Designing a nanobody against a Spo0E-like protein

The target is a Spo0E-like sporulation regulatory protein from Paenibacillaceae, or possibly one domain of it. The site lies on its helices, where hydrophobic side chains mix with polar and charged ones.

Target sequence: MRREASRLTNELMHKYEKEKMKLNELGQESLGKGIPLAANETVLAQSRKVDELVTRFYVQKMAEREQGNR

Starting nanobody, 126 residues: EVQLVESGGGLVQPGGSLRLSCAASGRTFGIILMAWYRQAPGKGRELVAGINRGGPEYYADSVKGRFTISRDNAKNTLYLQMNSLRPEDTAVYYCVALDRDLLLSGGLVYDIDVYWGQGTLVTVSS

Here is the predicted structure of the unmutated complex.
Amino acid sequence: MRREASRLTNELMHKYEKEKMKLNELGQESLGKGIPLAANETVLAQSRKVDELVTRFYVQKMAEREQGNR
Amino acid sequence: EVQLVESGGGLVQPGGSLRLSCAASGRTFGIILMAWYRQAPGKGRELVAGINRGGPEYYADSVKGRFTISRDNAKNTLYLQMNSLRPEDTAVYYCVALDRDLLLSGGLVYDIDVYWGQGTLVTVSS
């Protein structure tokens, strides 16, 4: 069980990083086209996806009883 | 910048109840997760319960069915209703917020800040 939770947390971190990279690319493309991030629905949708992943990551990571060392 | 202030801790007998509150203030618009963590003496910090802005609630297995997390969005206040308290629930309880902002700089568009309250002590003892 503990190894399973650790494995799921690592998978979640990898997915979070991947989707964050996609968000960064979409945001840079939007700004390069002169479209503010707040007006770009593709960027906003991706940001909500990243929000969900980072939320799940922190919930999972802290359930593994880390001491909070940055 | 977010400030978190916990309240509601105290001494309670096993089987008793307490309700913790966490008032969030400052720039709270970007908060995507609020949670309760606890740290017992000599132990590491552990998640108790969490709630995201529009999604599911999360609970540690040890508190499921006994604790209920809730959030009053109008007051930016997080609650933890703790029922059927046990001696092993004794800990300092911390309120935590994940604050997100979209950054308009260089190669970085997304950033997360984590804010912690100062904690409120809960003691469950006969």
């Amino acid at each position: 069980m503990r190894r399973e939770a650790s494995r799921l947390t690592n998978e979640l971190m990898h997915k979070y990083e991947k989707e964050k990279m996609k968000l960064n690319e979409l945001g840079q493309e939007s700004l390069g086209k002169g479209i503010p991030l707040a007006a770009n629905e593709t960027v906003l949708a991706q940001s909500r996806k990243v929000d969900e992943l980072v939320t799940r990551f922190y919930v999972q990571k802290m359930a593994e009883r880390e001491q909070g060392n940055r | 910048e977010v400030q978190l202030v916990e309240s509601g801790g105290g001494l309670v007998q096993p089987g008793g109840s307490l309700r913790l509150s966490c008032a969030a203030s400052g720039r709270t618009f970007g908060i995507i997760l609020m949670a309760w963590y606890r740290q017992a003496p000599g132990k590491g910090r552990e998640l108790v319960a969490g709630i995201n802005r529009g999604g599911p609630e999360y609970y540690a297995d040890s508190v499921k069915g006994r604790f209920t997390i809730s959030r009053d969005n109008a007051k930016n206040t997080l609650y933890l209703q703790m029922n059927s308290l046990r001696p092993e629930d004794t800990a300092v309880y911390y309120c935590v917020a994940l604050d997100r902002d979209l950054l308009l700089s260089g190669g970085l568009v997304y950033d997360i800040d984590v804010y912690w309250g100062q904690g409120t002590l809960v003691t469950v003892s006969s």

Every structure and outcome here is computed, with nothing measured in a lab. Residues are numbered sequentially along each chain, without an antibody numbering scheme. Each variant is built from and compared with the template, meaning the best design so far.

Is the nanobody predicted to bind better with Tyr110 to Val? In the CDR3 loop, this tyrosine rests against target Lys20, Leu23, Val50 and Asp51, and hydrogen bonds to Asp51's side chain and backbone. No, the prediction is worse, and the variant has no reliable placement on the target. Valine probably lacks the reach to fill this space, and its side chain cannot hydrogen bond.

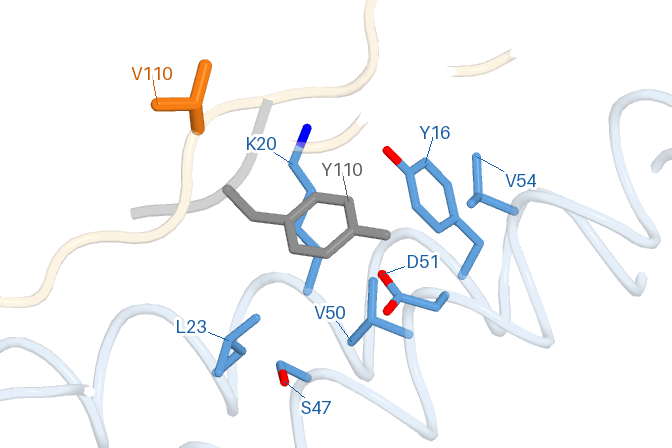
Tyr110 to Val, with the old side chain gray, the new one orange, and target residues including Lys20, Leu23 and Asp51 blue. Each close-up shows one of several predicted models, with close polar atoms joined by dashes; the text follows the consensus of the predictions, so the two can differ.

Does Leu33 to Thr with Leu108 to Asn help, hinder or do neither? Leu33 in CDR1 contacts target Thr55, while Leu108 in CDR3 grazes target Asn24. The pair hinders predicted binding and leaves the arrangement uncertain. Both substitutions trade hydrophobic surface for polar groups, a plausible cost that cannot be assigned to either alone.

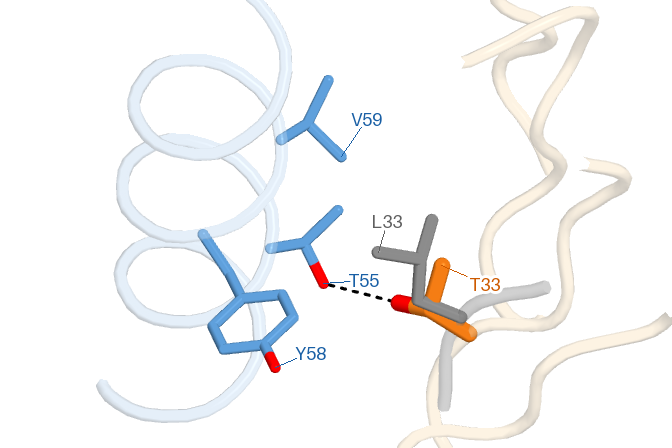
Leu33 to Thr beside target Thr55, Tyr58 and Val59.

How does Leu98 to Pro compare with the template? This CDR3 leucine lies against target Tyr58. The variant is predicted to bind more weakly, with no dependable pose. Proline offers the aromatic ring less surface and may also distort the base of the loop.

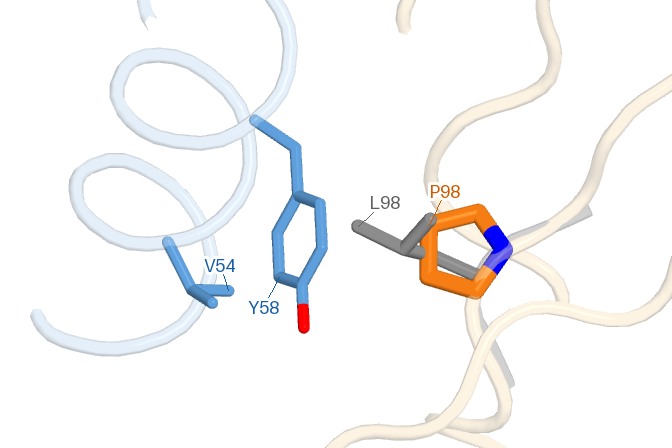
Leu98 to Pro near target Val54 and Tyr58.

Is modelled affinity gained or lost with Arg100 to Leu and Leu102 to Met? Within CDR3, Arg100 forms a salt bridge to target Asp51, and Leu102 brushes target Leu23, Leu44 and Ser47. Predicted affinity is lost, and the new contacts are unclear. Leucine cannot pair with a negative charge, making the salt bridge a likely factor, although methionine may contribute too.

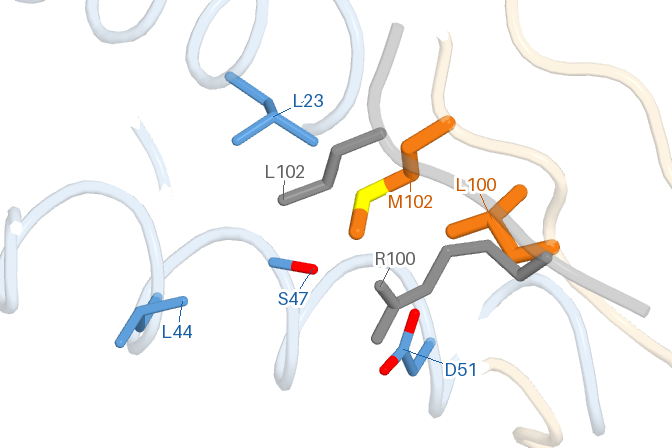
Arg100 to Leu and Leu102 to Met with target Leu23, Leu44, Ser47 and Asp51.

Is the nanobody expected to bind better with Arg100 to His, which alters only that partner of target Asp51? No, the prediction is worse, without a convincing pose. Histidine is shorter than arginine and mostly uncharged at neutral pH, suggesting that this position needs reach and positive charge.

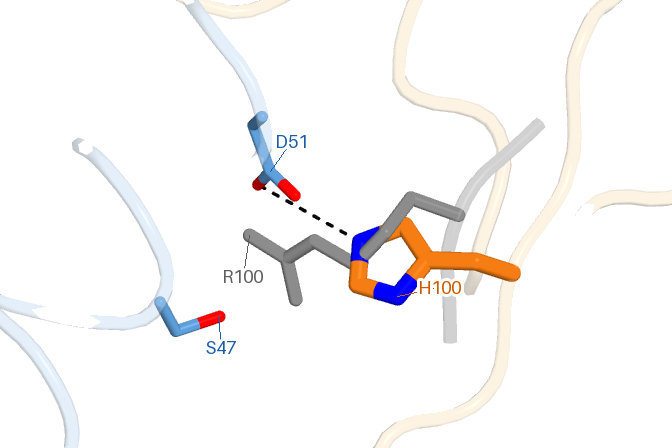
Arg100 to His near target Ser47 and Asp51.

What is the verdict on Tyr110 to Ser, replacing the ring that sits among target Lys20, Leu23, Val50 and Asp51? It is a predicted hindrance, and the nanobody finds no clear resting place. Serine retains a hydroxyl, but probably holds it too close to the backbone to reach Asp51 while leaving the ring's space empty.

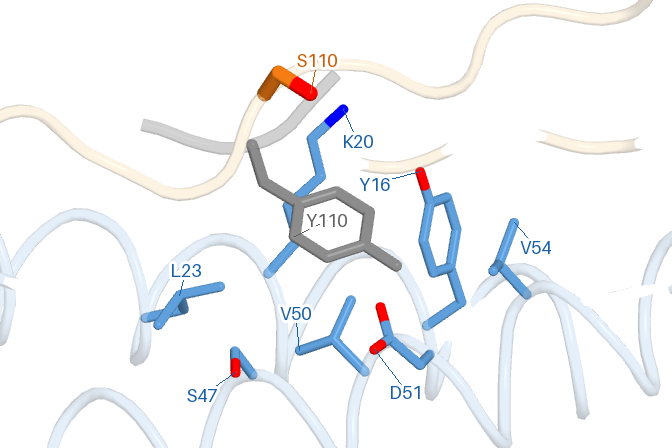
Tyr110 to Ser among target Lys20, Leu23, Val50 and Asp51.

How does predicted binding compare after Asn52 to Ser, at a CDR2 position that only skims target Thr55? Modelled binding is tighter, and this variant becomes the template. Ser52 also skims Thr55, while neighboring binder Arg53 gains a salt bridge to target Asp51. The smaller residue may let the loop settle differently, but its own contacts do not explain the gain.

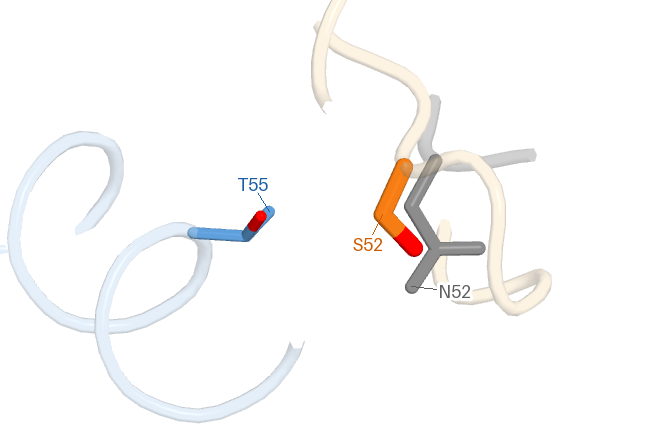
Asn52 to Ser beside target Thr55.

Does Tyr110 to Lys gain or lose computed affinity? In this template, the tyrosine keeps its earlier contacts and also reaches target Tyr16 and Val54. The variant loses predicted affinity and cannot be placed reliably. Lysine could in principle pair with target Asp51, but a flexible, charged chain seems a poor replacement for a broad ring.

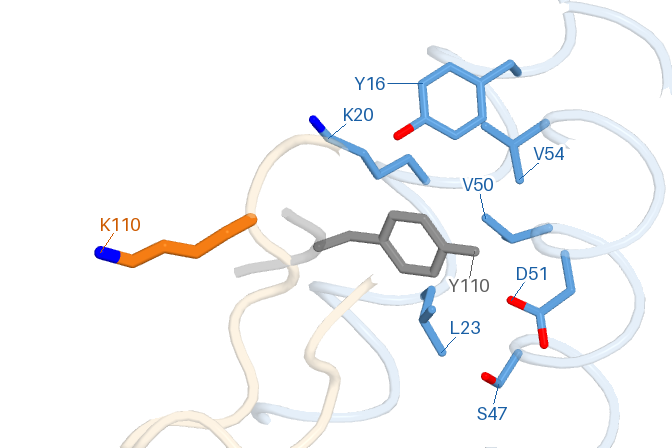
Tyr110 to Lys among target Tyr16, Lys20, Asp51 and Val54.

Is modelled binding better with Leu33 to Ile, where the nanobody meets target Thr55? No, it is predicted to be worse, with an uncertain pose. The two residues have the same size and similar hydrophobicity, so shape probably matters. Isoleucine, like the threonine tried earlier, branches right beside the backbone.

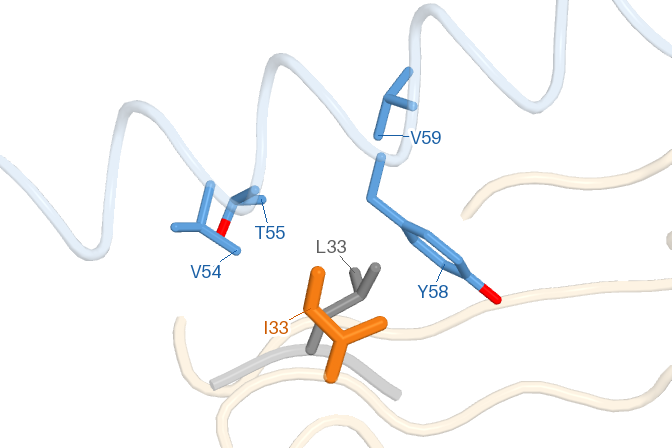
Leu33 to Ile near target Val54, Thr55, Tyr58 and Val59.

Is Tyr110 to Phe a help, a hindrance or neither? The tyrosine lies against target Leu23 and Val50, among others, and hydrogen bonds to Asp51. The substitution hinders computed binding, and no trustworthy pose emerges. Only the hydroxyl is removed, which points to its bonding with Asp51 as an important part of the interface.

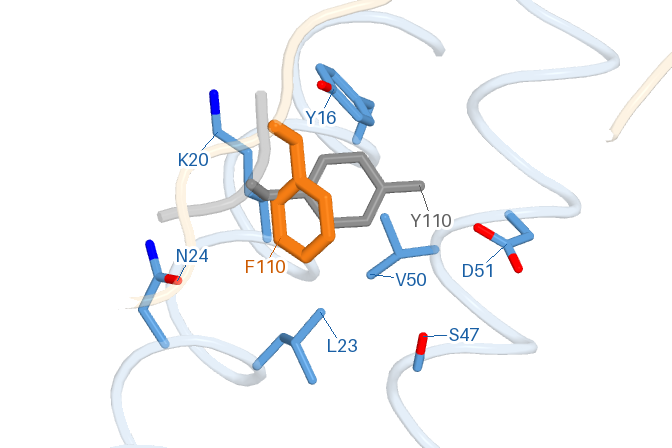
Tyr110 to Phe with target Leu23, Asn24, Val50 and Asp51.

How does Leu108 to Phe with Val109 to Gln compare with the template? Here binder Leu108 contacts target Asn24, while Val109 has no consistent partner. The variant is predicted to bind more tightly, and both substitutions carry forward. Phe108 spreads across target Leu23, Asn24, Gly27, Gln28, Leu37 and Val43, and its backbone hydrogen bonds to Gln28. Gln109 merely grazes Asn24, and binder Tyr110 loses its bond to the backbone of target Asp51. Glycine leaves room on a helix surface that a flat ring could fill, so Phe108 is a plausible contributor, though it is not tested alone.

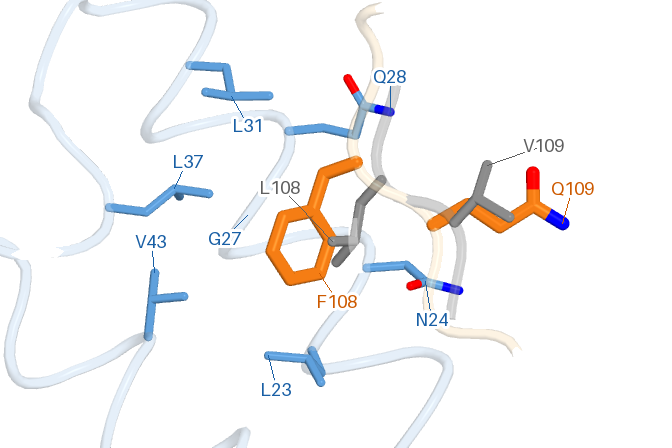
Leu108 to Phe and Val109 to Gln beside target Leu23, Asn24, Gly27, Gln28 and Leu37.

On this new template, is Tyr110 to Phe expected to gain or lose affinity? The tyrosine still bonds to the side chain of target Asp51, and its backbone bonds to target Asn24. Predicted affinity falls sharply, leaving no reliable pose. The added packing nearby apparently cannot make up for the missing hydroxyl.

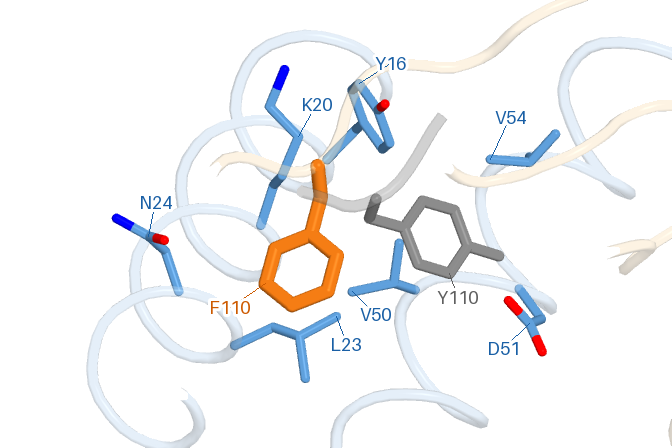
Tyr110 to Phe among target Tyr16, Lys20, Asn24 and Asp51.

Is the nanobody predicted to bind better with Glu57 to Leu, at a CDR2 position with no lasting target contact? Yes, the prediction improves, and Leu57 joins the template. The leucine meets target Val59, while binder Tyr58 gains contact with target Ala63 and loses it with Thr55. A nonpolar side chain probably suits the valine's surface better than a carboxylate, which prefers water.

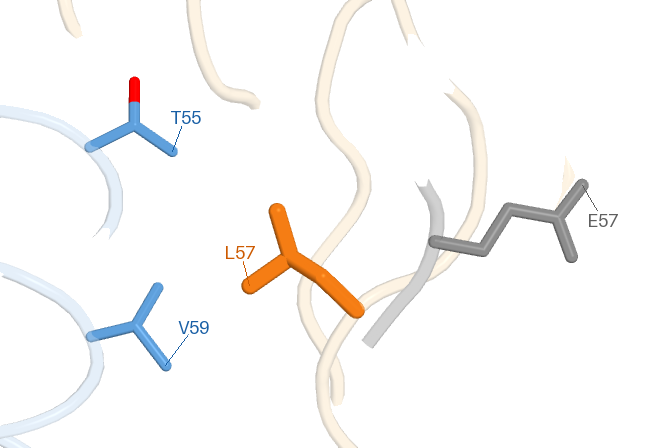
Glu57 to Leu near target Thr55 and Val59.

What is the verdict on Leu98 to Lys, replacing the leucine beside target Tyr58? It is a large hindrance to predicted binding, and the placement becomes unclear. Burying a charge here is probably costly. Together with the proline result, this suggests a need for a well-fitted hydrophobic side chain.

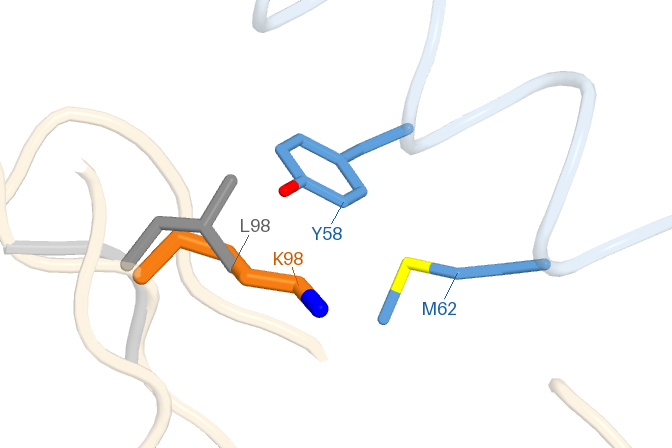
Leu98 to Lys near target Tyr58 and Met62.

How does predicted binding change with Ile112 to Val and Asp113 to Pro? In CDR3, Ile112 touches target Val54 and Tyr58, while Asp113 has no regular contact. Modelled binding is far weaker, and the nanobody shifts. Val112 now meets target Tyr58 and Met62, and Pro113 brushes that tyrosine. New contacts form in CDR1 and CDR2, but binder Phe108 leaves target Leu23, Asn24 and Gly27. The shorter side chain, the stiffer backbone or both may pull CDR3 out of position.

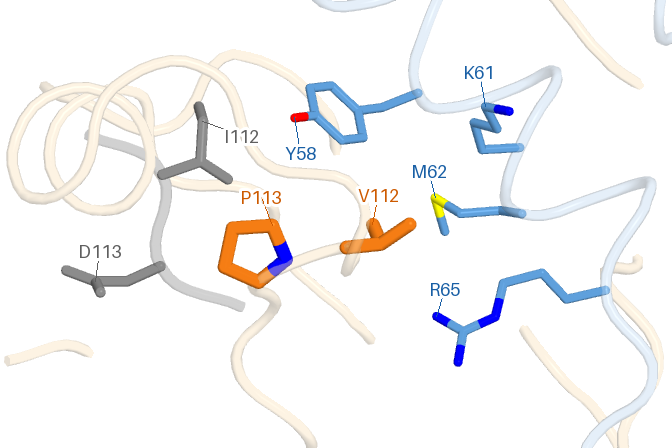
Ile112 to Val and Asp113 to Pro with target Tyr58, Lys61, Met62 and Arg65.

Is computed affinity gained or lost with Ser52 to Asn and Tyr110 to Phe? The serine lightly touches target Thr55, and the tyrosine contacts target Lys20, Leu23, Val50 and Asp51. Predicted affinity drops. Asn52 hydrogen bonds to target Glu52 and Thr55, and binder Arg53 gains a salt bridge to Asp51, but Phe110 keeps only Lys20 and Leu23 and makes no hydrogen bonds to the target. Earlier single substitutions favor both serine and tyrosine, so either change could contribute.

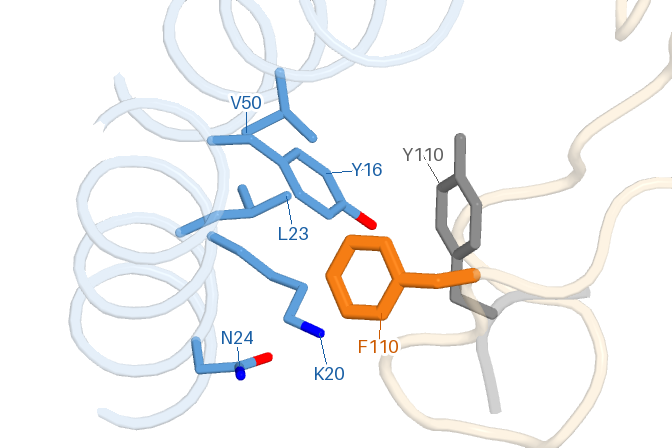
Tyr110 to Phe near target Lys20, Leu23, Asn24 and Val50.

Is the nanobody expected to bind better with Tyr58 to Thr and Leu98 to Ile? Its own Tyr58, in CDR2, covers target Val59 and Ala63 and hydrogen bonds to Glu66, while Leu98 meets the target's Tyr58. No, the prediction is far worse. Ile98 keeps its partner and binder Ile32 gains target Val54, but Thr58 scarcely reaches Val59. Losing the tyrosine's span is a likely cause, although the altered branching at 98 could also matter.

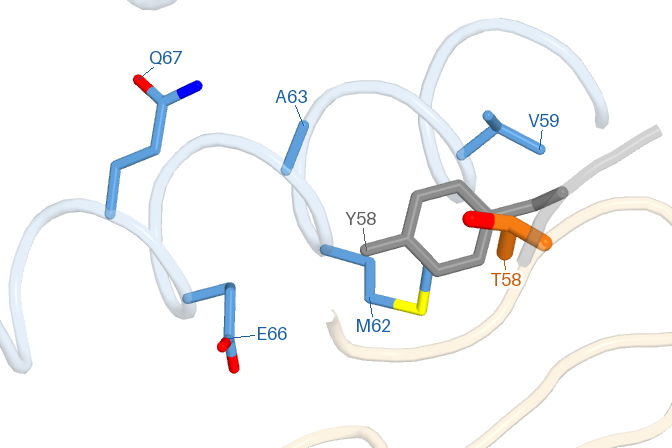
Binder Tyr58 to Thr beside target Val59, Met62, Ala63 and Glu66.

Do Leu102 to Phe and Val114 to Glu help, hinder or do neither? Neither CDR3 residue holds a steady target contact in this template. The pair helps predicted binding and is kept. Phe102 reaches target Ser47, and Glu114 both rests against and hydrogen bonds to target Tyr58. That tyrosine also gains a hydrogen bond with binder Tyr37 and contact with binder Leu33, while parting from Ile112. Added aromatic surface and polar partners for the tyrosine's hydroxyl may both help, but their shares cannot be separated.

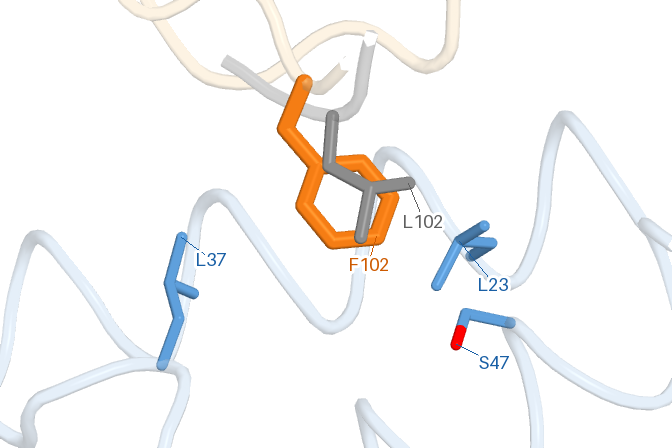
Leu102 to Phe near target Leu23, Leu37 and Ser47.

This last variant is the best overall, combining Asn52 to Ser, Glu57 to Leu, Leu102 to Phe, Leu108 to Phe, Val109 to Gln and Val114 to Glu. It is predicted to bind far better than the starting nanobody, with moderate confidence in the modelled interface.

Final sequence: EVQLVESGGGLVQPGGSLRLSCAASGRTFGIILMAWYRQAPGKGRELVAGISRGGPLYYADSVKGRFTISRDNAKNTLYLQMNSLRPEDTAVYYCVALDRDFLLSGGFQYDIDEYWGQGTLVTVSS

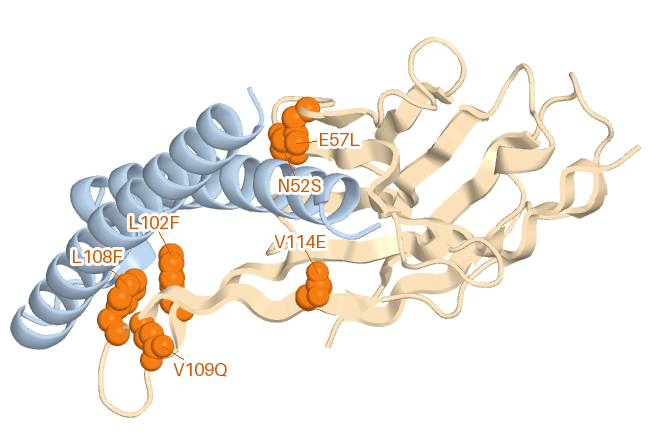
The final complex, with the target pale blue, the binder pale orange and side chains that differ from the start as orange spheres.

What does this target want from a binder? The predictions favor one that engages target Asp51 with a tyrosine at 110 and an arginine at 100. The tyrosine has the strongest support, since every replacement tried fares worse, even phenylalanine. Nearby, they favor phenylalanine at 108 over the target patch around Leu23, Gly27 and Leu37, and another at 102 against Ser47. Around target Tyr58, they favor binder leucines at 33 and 98, with hydrogen bonds from framework Tyr37 and a glutamate at 114. The support for Phe102, Phe108 and Glu114 comes only from paired substitutions.

Farther along the helix, target Val59 and Ala63 appear to suit a CDR2 with leucine at 57 and tyrosine at 58, and serine is preferred to asparagine at 52. The predictions argue against removing the hydroxyl at 110 or the charge at 100, branching next to the backbone at 33, and placing proline or lysine at 98. On paired evidence, they also discourage shrinking binder Tyr58 or Ile112 and introducing proline at 113.